# Editing an antibody Fv against a DIM6/NTAB family protein

The starting antibody Fv covered a patch of loops and adjoining helix on its target, a conserved protein of the DIM6/NTAB family from Rhodobacterales. This surface mixed arginine, lysine and aspartate side chains with serine, alanine and proline.

Target sequence: MTTPTSFDERAFRDALGRFATGVTIVTCNGPDGPMGITANSFASLSLDPPLVLWSPAKSSRRYEAFVNATEFAIHVASYDQLDLCRDFAKSAGGSSDTDWKQAATGCPYLEGGVARFMCKQHATFDGGDHTIIVGKVIDFQATEGSSLIFSNGKYVAG

Starting design: VH: EVQLVQSGAEVKKPGSSVKVSCKASGGTFSRYAISWVRQAPGQGLEWMGGIRLRSGITNYAQKFQGRVTITADESTSTAYMELSSLRSEDTAVYYCAREDNWDGLIDIWGQGTLVTVSS VL: NFMLTQPHSVSESPGKTVTISCTRSSGDIEFYYVYWYQQRPGSAPTTVIYRDNKRLSGVPDRFSGSIDSSSNSASLTISGLKTEDEADYYCQSYDVDIDIHVFGGGTKLTVL

This is the structural model for those sequences.
């Protein structure tokens, strides 16, 4: 345990959870096929160039695939995708029901949700126990719908 | 339908090694993972480790790290588990099991291989 | 790592309902999949429930799985007990981020 801060880790996580976020599924080609991970670290970064970011934990076995991926897709989940988001929190390949699509470049993606950003890796930055992955958006779409929200450790409708 | 057929029972002396094979028959091999699970007499199931068949990536339970090696041969649709430095408490039935990739679902079990470690 | 704790044994009469618990020692159980296996004496295990509450093909609908976040536990419920249900039952959980499987200690079900 490091002591650069005296914060109670549980109390710190609780405080961070007060900030409601959307929920995303980030996808890439993994060593054993298409893979995904549910994440709430998505943020916009720049309009010119068009940049977004998200942050995988270094402790995750999925980390190496994403940090080395030249292309990835970020899906902003709709409320009706709650079960899909739970699947990608608990598994890397989704389920046998997962309907993987493939962009012309080979990058895997999923239909549905309220937005999708097709990204080329632009930069990575050290974020302590996470890595910040910056994506340059090469294509995007948005669709009407209620967003899935993560607040106080729980999923809610937006 | 896929079946997993394991090699036959073995009797080993303490300090030696055993290598158990697990052959998939019925055709489907490369897009799954194979886990190895053991069960000592009268005891429960204990996961030892596994191998992702497409990438060859392995992972092992901490208890067995350094003593277990799991490999696979795609050309024969066969996975192997080798356990070294055997002790009497390693006497168990060793199962191979197929799991869906990254899902944790174990859907097909081998018949088991009894390994007896005695002097 | 974490542990999964099951009762050593349960018993119940034919036609009745039994529930077998599986309690997780650390981490919130609702964020991990739980699986259930049946093992008859002398046989390899077979999968009964996957992904918390889904039955594998061929499993009777009297078998069901559930999660209770307040007790940090999963349950296997068998209604309309039959003598053929007498077996050992194991829960198992998978942590995708570290690629680890953990089995519970097993529960012997006796149908009296």
């Amino acid at each position: 345990m490091t002591t650069p801060t005296s914060f109670d880790e549980r109390a710190f996580r609780d405080a961070l959870g007060r900030f409601a976020t959307g929920v995303t599924i980030v996808t890439c080609n993994g060593p054993d096929g298409p893979m995904g991970i549910t994440a709430n670290s998505f943020a916009s970064l720049s309009l010119d160039p068009p940049l977004v970011l998200w942050s995988p934990a270094k402790s995750s076995r999925r980390y190496e695939a994403f940090v080395n991926a030249t292309e990835f897709a970020i899906h902003v989940a709709s409320y009706d995708q709650l079960d899909l988001c739970r699947d990608f929190a608990k598994s890397a390949g989704g389920s046998s029901d997962t309907d993987w699509k493939q962009a012309a470049t080979g990058c895997p993606y999923l239909e549905g949700g309220v937005a999708r950003f097709m990204c080329k890796q632009h930069a990575t930055f050290d974020g302590g126990d996470h890595t910040i992955i910056v994506g340059k958006v090469i294509d995007f779409q948005a669709t009407e719908g209620s967003s899935l929200i993560f607040s106080n450790g729980k999923y809610v409708a937006g | 339908e896929v079946q997993l057929v394991q090699s036959g029972a073995e009797v080993k002396k303490p300090g030696s090694s055993v290598k158990v094979s697990c052959k998939a028959s019925g055709g489907t091999f490369s897009r799954y993972a194979i886990s190895w699970v053991r069960q000592a007499p009268g005891q429960g199931l204990e996961w030892m480790g596994g191998i992702r068949l497409r990438s060859g990536i392995t992972n092992y339970a901490q208890k067995f790290q350094g003593r277990v090696t799991i490999t696979a041969d795609e050309s024969t649709s066969t996975a192997y588990m080798e356990l070294s430095s055997l002790r009497s408490e390693d006497t168990a039935v060793y199962y191979c099991a197929r799991e869906d990739n990254w899902d944790g679902l174990i859907d097909i079990w081998g018949q088991g291989t009894l390994v007896t470690v005695s002097s | 790592n974490f542990m999964l704790t099951q009762p050593h044994s349960v018993s119940e009469s034919p036609g009745k309902t039994v529930t077998i618990s599986c309690t997780r020692s650390s981490g919130d159980i609702e964020f991990y999949y739980v699986y259930w296996y049946q093992q008859r004496p002398g046989s390899a295990p077979t999968t009964v429930i996957y992904r918390d509450n889904k039955r594998l093909s061929g499993v009777p609908d009297r078998f069901s799985g559930s999660i209770d976040s307040s007790s940090n536990s999963a349950s296997l419920t068998i209604s309309g007990l039959k003598t053929e249900d007498e077996a050992d039952y194991y829960c198992q959980s998978y942590d995708v981020d570290i690629d680890i499987h953990v089995f519970g200690g097993g529960t012997k079900l006796t149908v009296l």

All structures were computed, and each change in binding reflects a model's assessment of the interface, not a measurement. Each round edited the best design so far, the incumbent. Numbering is sequential along each chain, and residues without a heavy-chain or light-chain label belong to the target.

## 1. Light-chain F31W

Light-chain Phe31, in CDR-L1, only grazed target Lys90 and Gly153. Tryptophan left predicted affinity about the same, and the starting design remained the incumbent. The larger ring rested against Phe150 and Tyr155, but this added contact brought no evident benefit.

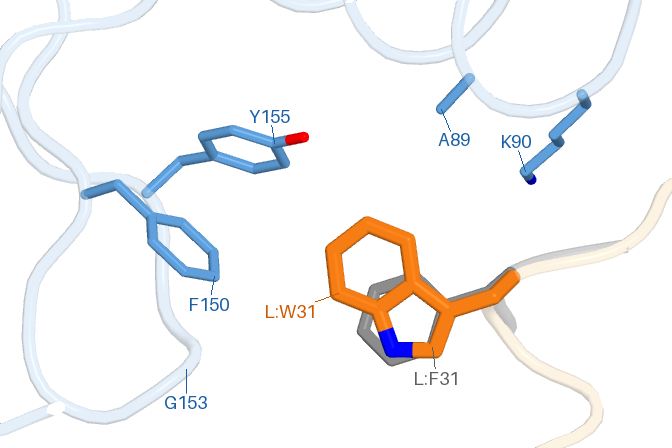
Light-chain F31W near target Lys90, Phe150 and Tyr155, with the old side chain gray, the new one orange and target residues blue. The close-ups each come from a single predicted structure, whose polar contacts are dashed; only those that persist from model to model count as bonds in the text.

## 2. Light-chain F31L + D99N

Light-chain Phe31 made only glancing contacts, while light-chain Asp99, in CDR-L3, lay against target Arg61. The pair was predicted to impair binding. The leucine brushed Lys90 and the asparagine stayed against Arg61. Removing a negative charge beside that arginine was a plausible cause, though neither edit was tested alone.

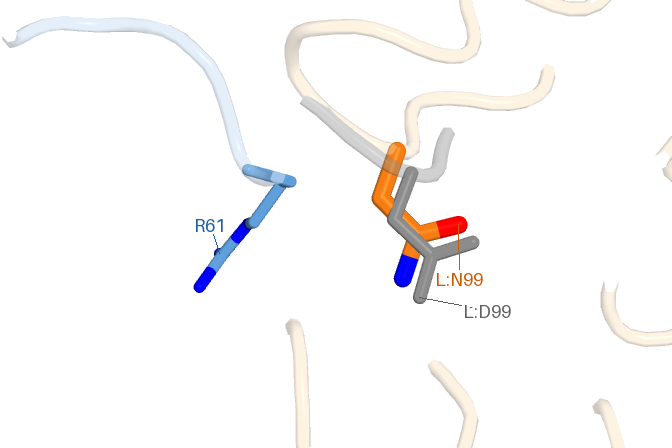
Light-chain D99N beside target Arg61.

## 3. Light-chain I98D + D99S

In CDR-L3, light-chain Ile98 skimmed target Ser59 and Arg61, and light-chain Asp99 leaned on Arg61. Predicted affinity was lower. The serine kept the Arg61 contact, but the new aspartate only grazed Ser59, suggesting that an acid moved one position along could not replace the original.

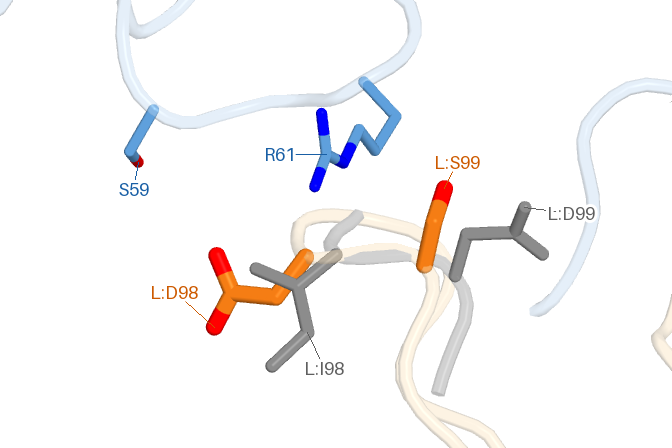
Light-chain I98D + D99S with target Ser59 and Arg61.

## 4. Heavy-chain S55Y + light-chain Y33F

Heavy-chain Ser55, in CDR-H2, touched target Pro31 and hydrogen-bonded to Asp32. Light-chain Tyr33, in CDR-L1, hydrogen-bonded to Asp87 and lay against it and Lys90. Predicted affinity was essentially unchanged, and the edits were not kept.

In a shifted pose, the new tyrosine met Glu64 and the phenylalanine met Lys90 and Ser91. Heavy-chain Arg52 gained bonds to Arg61 and Glu64, perhaps offsetting the lost hydrogen bonds.

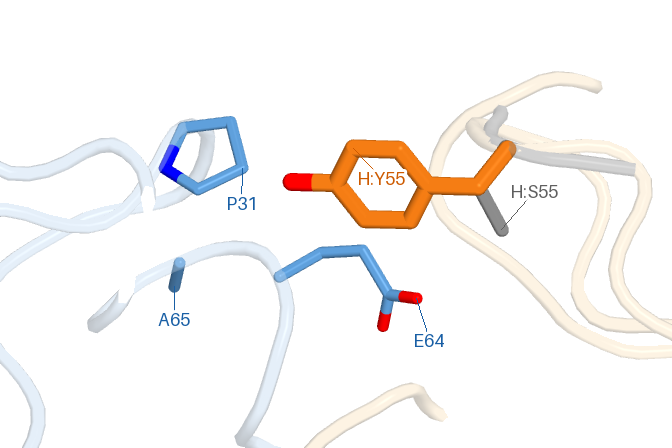
Heavy-chain S55Y near target Pro31, Glu64 and Ala65, with the old binder laid onto the new pose.

## 5. Heavy-chain W102R + light-chain F31W

Heavy-chain Trp102, in CDR-H3, rested on target Arg61 and Ala92 and shared a backbone hydrogen bond with Ala92. Light-chain Phe31 still made little contact. Predicted affinity was higher, and this design became the incumbent.

The pose shifted. The arginine kept the Ala92 bond and added hydrogen bonds to the backbone of Asp32 and Pro34, whose carbonyls suit its donor groups. The new tryptophan settled among Leu82, Cys85, Arg86, Ala89 and Tyr155, and heavy-chain Arg31 gained a salt bridge to Asp32. Because light-chain F31W alone had been neutral, the arginine made the difference here, possibly by favoring a pose that seated the tryptophan better.

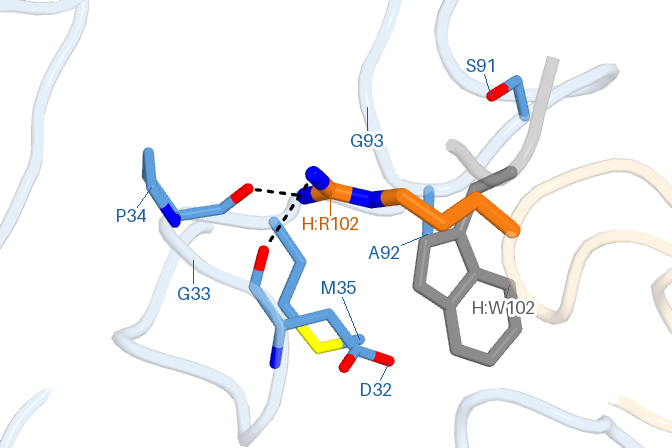
Heavy-chain W102R among target Asp32, Pro34, Ser91 and Ala92.

## 6. Heavy-chain I57Y + light-chain W31V + light-chain Y33L

Heavy-chain Ile57, in CDR-H2, contacted target Glu64, light-chain Trp31 covered the patch around Leu82, and light-chain Tyr33 lay on Lys90. Together the edits were predicted to impair binding. The leucine retained Lys90, but the tyrosine and valine made only marginal contacts. Losing the tryptophan's broad nonpolar surface probably contributed.

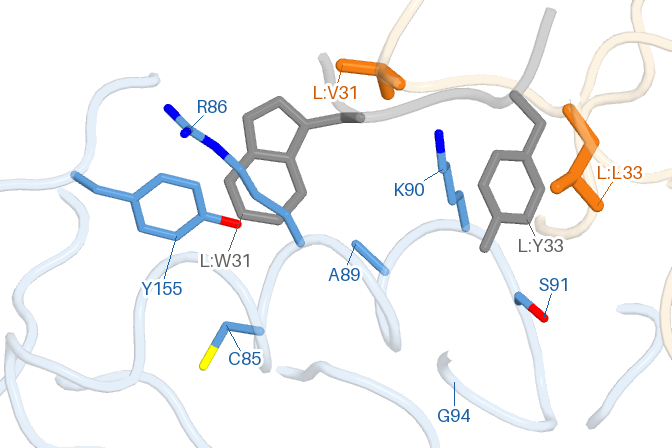
Light-chain W31V + Y33L near target Cys85, Arg86, Lys90 and Tyr155.

## 7. Heavy-chain E99W + heavy-chain R102F + light-chain I98H

In CDR-H3, heavy-chain Glu99 formed a salt bridge with target Arg61, and heavy-chain Arg102 bonded to the backbone of Asp32, Pro34 and Ala92. Light-chain Ile98 grazed Ser59. The variant had lower predicted affinity.

As the pose moved, the tryptophan found no stable contact, the phenylalanine met Gly93 and made a backbone hydrogen bond to Ser91, and the histidine stayed peripheral. Aromatic rings apparently could not replace the two charged side chains' polar bonds.

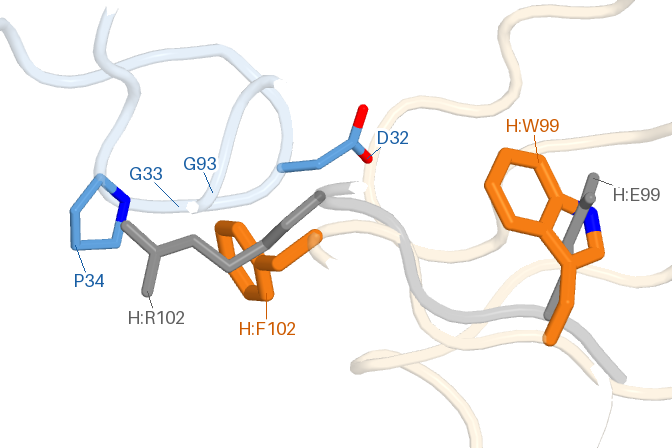
Heavy-chain E99W + R102F with target Asp32, Pro34 and Gly93, the old binder laid onto the new pose.

## 8. Light-chain Y32R + D99S

Light-chain Tyr32, in CDR-L1, scarcely reached target Lys90, whereas light-chain Asp99 now formed a salt bridge with Arg61. Predicted affinity came out lower. The serine hydrogen-bonded to the backbone of Ser59 and Arg61 but could not pair charges. That loss may have been responsible, as may the new arginine's positive charge near Lys90.

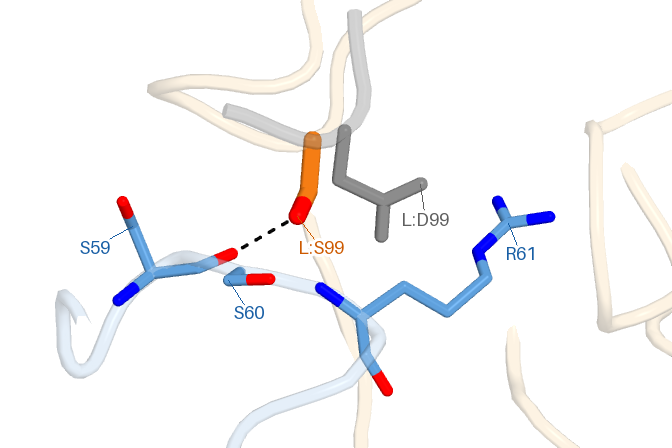
Light-chain D99S beside target Ser59, Ser60 and Arg61.

## 9. Heavy-chain E99D

This edit shortened heavy-chain Glu99, a salt-bridge partner of target Arg61, by one methylene group. Predicted affinity was far lower. The aspartate made no lasting target contact, and the bridge from heavy-chain Arg31 to Asp32 also disappeared. Since charge was preserved, the position appeared to need glutamate's reach.

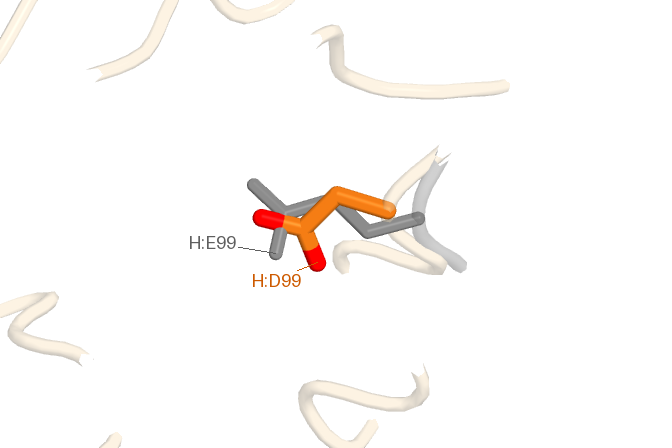
Heavy-chain E99D, with the old binder laid onto the new pose and no target residue close enough to draw.

## 10. Heavy-chain N101Y

Heavy-chain Asn101, in CDR-H3, lightly touched target Asp32 and Arg61. Tyrosine was predicted to impair binding. It pressed against Asp32 and hydrogen-bonded to its backbone, but the pose shifted and heavy-chain Arg31 lost its salt bridge there. Accommodating the ring seemingly cost more than its contacts returned.

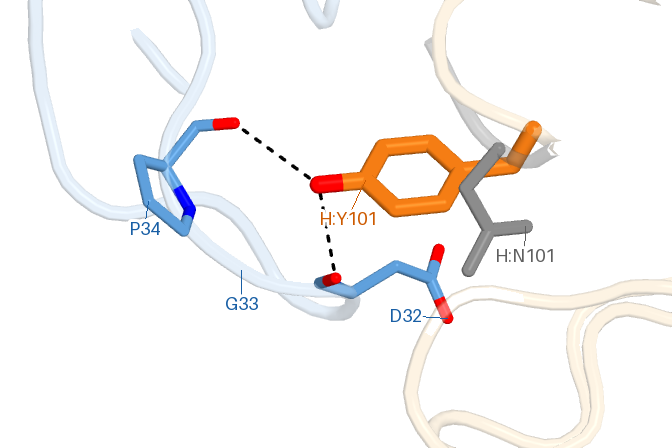
Heavy-chain N101Y near target Asp32, Gly33 and Pro34, with the old binder laid onto the new pose.

## 11. Light-chain I98R

Light-chain Ile98 sat at the interface's edge, just brushing target Ser59. Arginine was predicted to improve binding and was carried into the incumbent. It too only brushed Ser59. Elsewhere, heavy-chain Arg52 gained a hydrogen bond to the Ser59 backbone and light-chain Asp97 settled against Ser60. The effect may have been indirect, since the arginine's own contacts did not explain it.

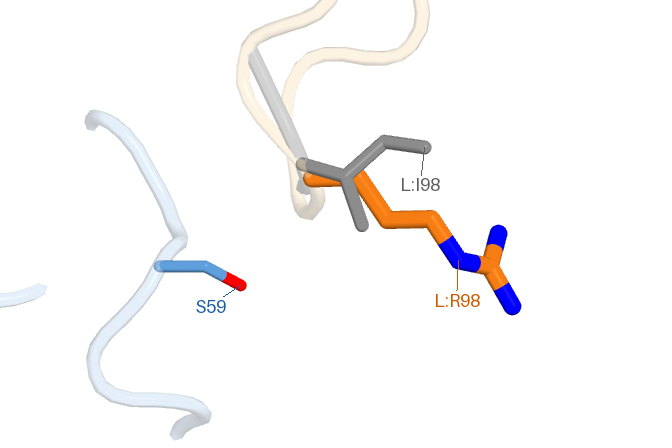
Light-chain I98R near target Ser59.

## 12. Light-chain D97E

Light-chain Asp97, in CDR-L3, hydrogen-bonded to target Ser59 and Ser60 and formed a salt bridge with Arg62. With glutamate, predicted affinity held about level, so the incumbent stood. The longer acid kept all these bonds, suggesting that this site tolerated either length.

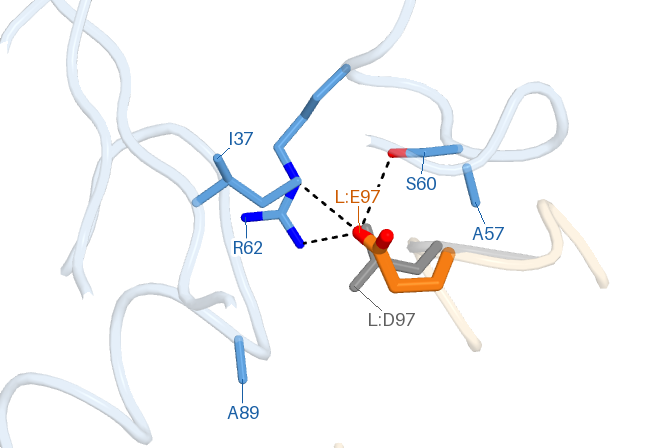
Light-chain D97E among target Ile37, Ser60 and Arg62.

## 13. Light-chain Y33F

Light-chain Tyr33 lay along target Lys90. Removing its hydroxyl gave lower predicted affinity. The phenylalanine kept Lys90 and added Ser91, so the contacts did not account for the decline. In round 4, the same edit had been part of a neutral pair on a different incumbent.

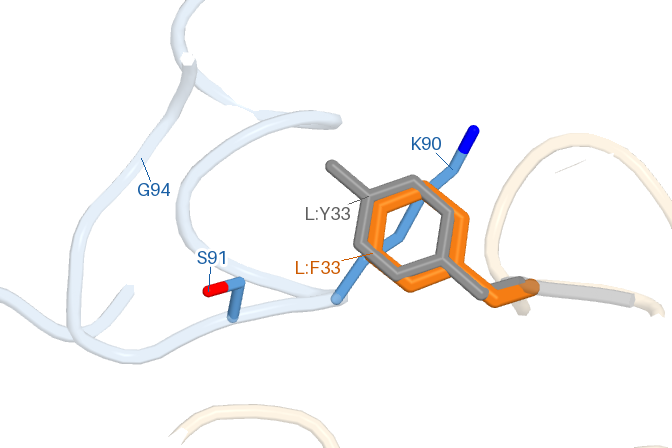
Light-chain Y33F beside target Lys90, Ser91 and Gly94.

## 14. Heavy-chain R102P + light-chain E30D + light-chain R98N

Heavy-chain Arg102 held the backbone of target Asp32, Pro34 and Ala92. Light-chain Glu30, in CDR-L1, made a salt bridge to Arg86 and a backbone hydrogen bond to Lys90, and light-chain Arg98 skimmed Ser59. The combination was predicted to impair binding severely.

The proline touched Gly93 without hydrogen bonding, the shorter acid hardly reached Arg86 or Lys90, and the asparagine stayed marginal. Losing two polar anchors was the likely cause, though the edits' shares could not be separated.

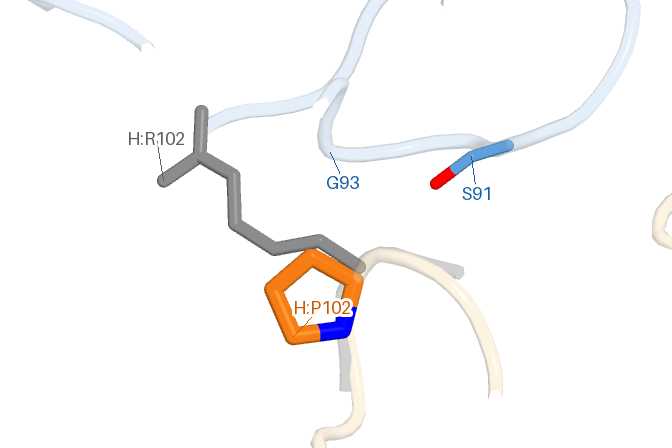
Heavy-chain R102P near target Ser91 and Gly93, with the old binder laid onto the new pose.

## 15. Heavy-chain R52I + light-chain V96L + light-chain R98I

Heavy-chain Arg52, in CDR-H2, bonded to target Ser59 and Glu64 but pressed against the like-charged Arg61. Light-chain Val96, in CDR-L3, shared a backbone hydrogen bond with Arg61, and light-chain Arg98 grazed Ser59. Predicted affinity was higher, making this the incumbent.

Heavy-chain Ile52 lay on Arg61 without charge repulsion. The leucine kept the backbone bond and added packing against Arg61, Arg62 and Ser91. Either change may have outweighed the lost polar bonds and the reversal of round 11, whose restored isoleucine again only brushed Ser59.

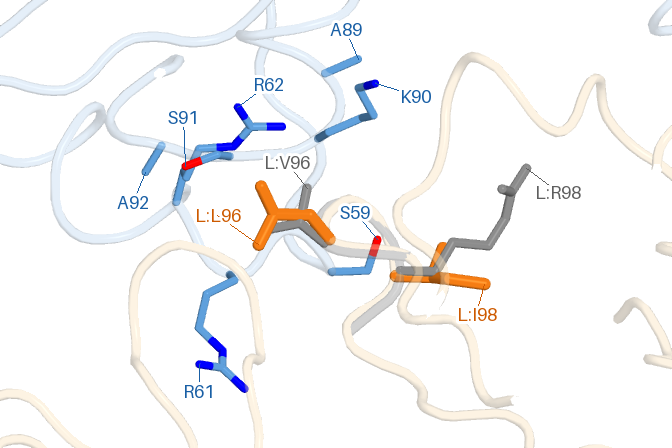
Light-chain V96L + R98I with target Ser59, Arg61, Arg62 and Ser91.

## The best design

Round 15 produced the best design, with far higher predicted affinity than the start. It carried heavy-chain R52I + W102R and light-chain F31W + V96L.

Final design: VH: EVQLVQSGAEVKKPGSSVKVSCKASGGTFSRYAISWVRQAPGQGLEWMGGIILRSGITNYAQKFQGRVTITADESTSTAYMELSSLRSEDTAVYYCAREDNRDGLIDIWGQGTLVTVSS VL: NFMLTQPHSVSESPGKTVTISCTRSSGDIEWYYVYWYQQRPGSAPTTVIYRDNKRLSGVPDRFSGSIDSSSNSASLTISGLKTEDEADYYCQSYDLDIDIHVFGGGTKLTVL

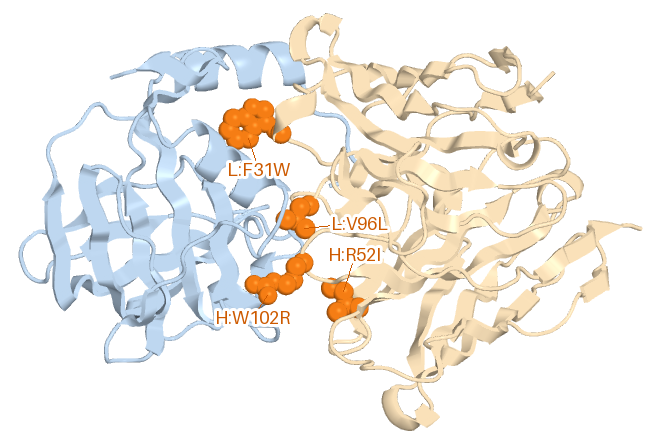
The final complex, with the target pale blue, the binder pale orange and side chains that differ from the start as orange spheres.

## What this target wants from a binder

The predictions favored acids that reach the target's arginines. Arg61 was central, pairing with heavy-chain Glu99 and light-chain Asp99. The heavy-chain position needed glutamate's length, while every variant lacking the light-chain acid fared worse, though always alongside another edit. Arg62 accepted either acid at light-chain position 97, and Arg86 paired with light-chain Glu30.

Around these charges, the favored design had a long hydrogen-bond donor, heavy-chain Arg102, facing the backbone of Asp32 and Pro34, together with a large aromatic, light-chain Trp31, on the patch around Leu82 and Tyr155. Aliphatic side chains at heavy-chain 52 and light-chain 96 suited the surroundings of Arg61, though they were tested only together. Tyrosine was preferred to phenylalanine at light-chain 33.

The predictions argued against shortening or neutralizing the bridging acids, shrinking light-chain Trp31, adding aromatic bulk at heavy-chain 101, or exchanging heavy-chain Arg102 for an aromatic or proline. Extra local contact was not enough when established interactions were lost elsewhere.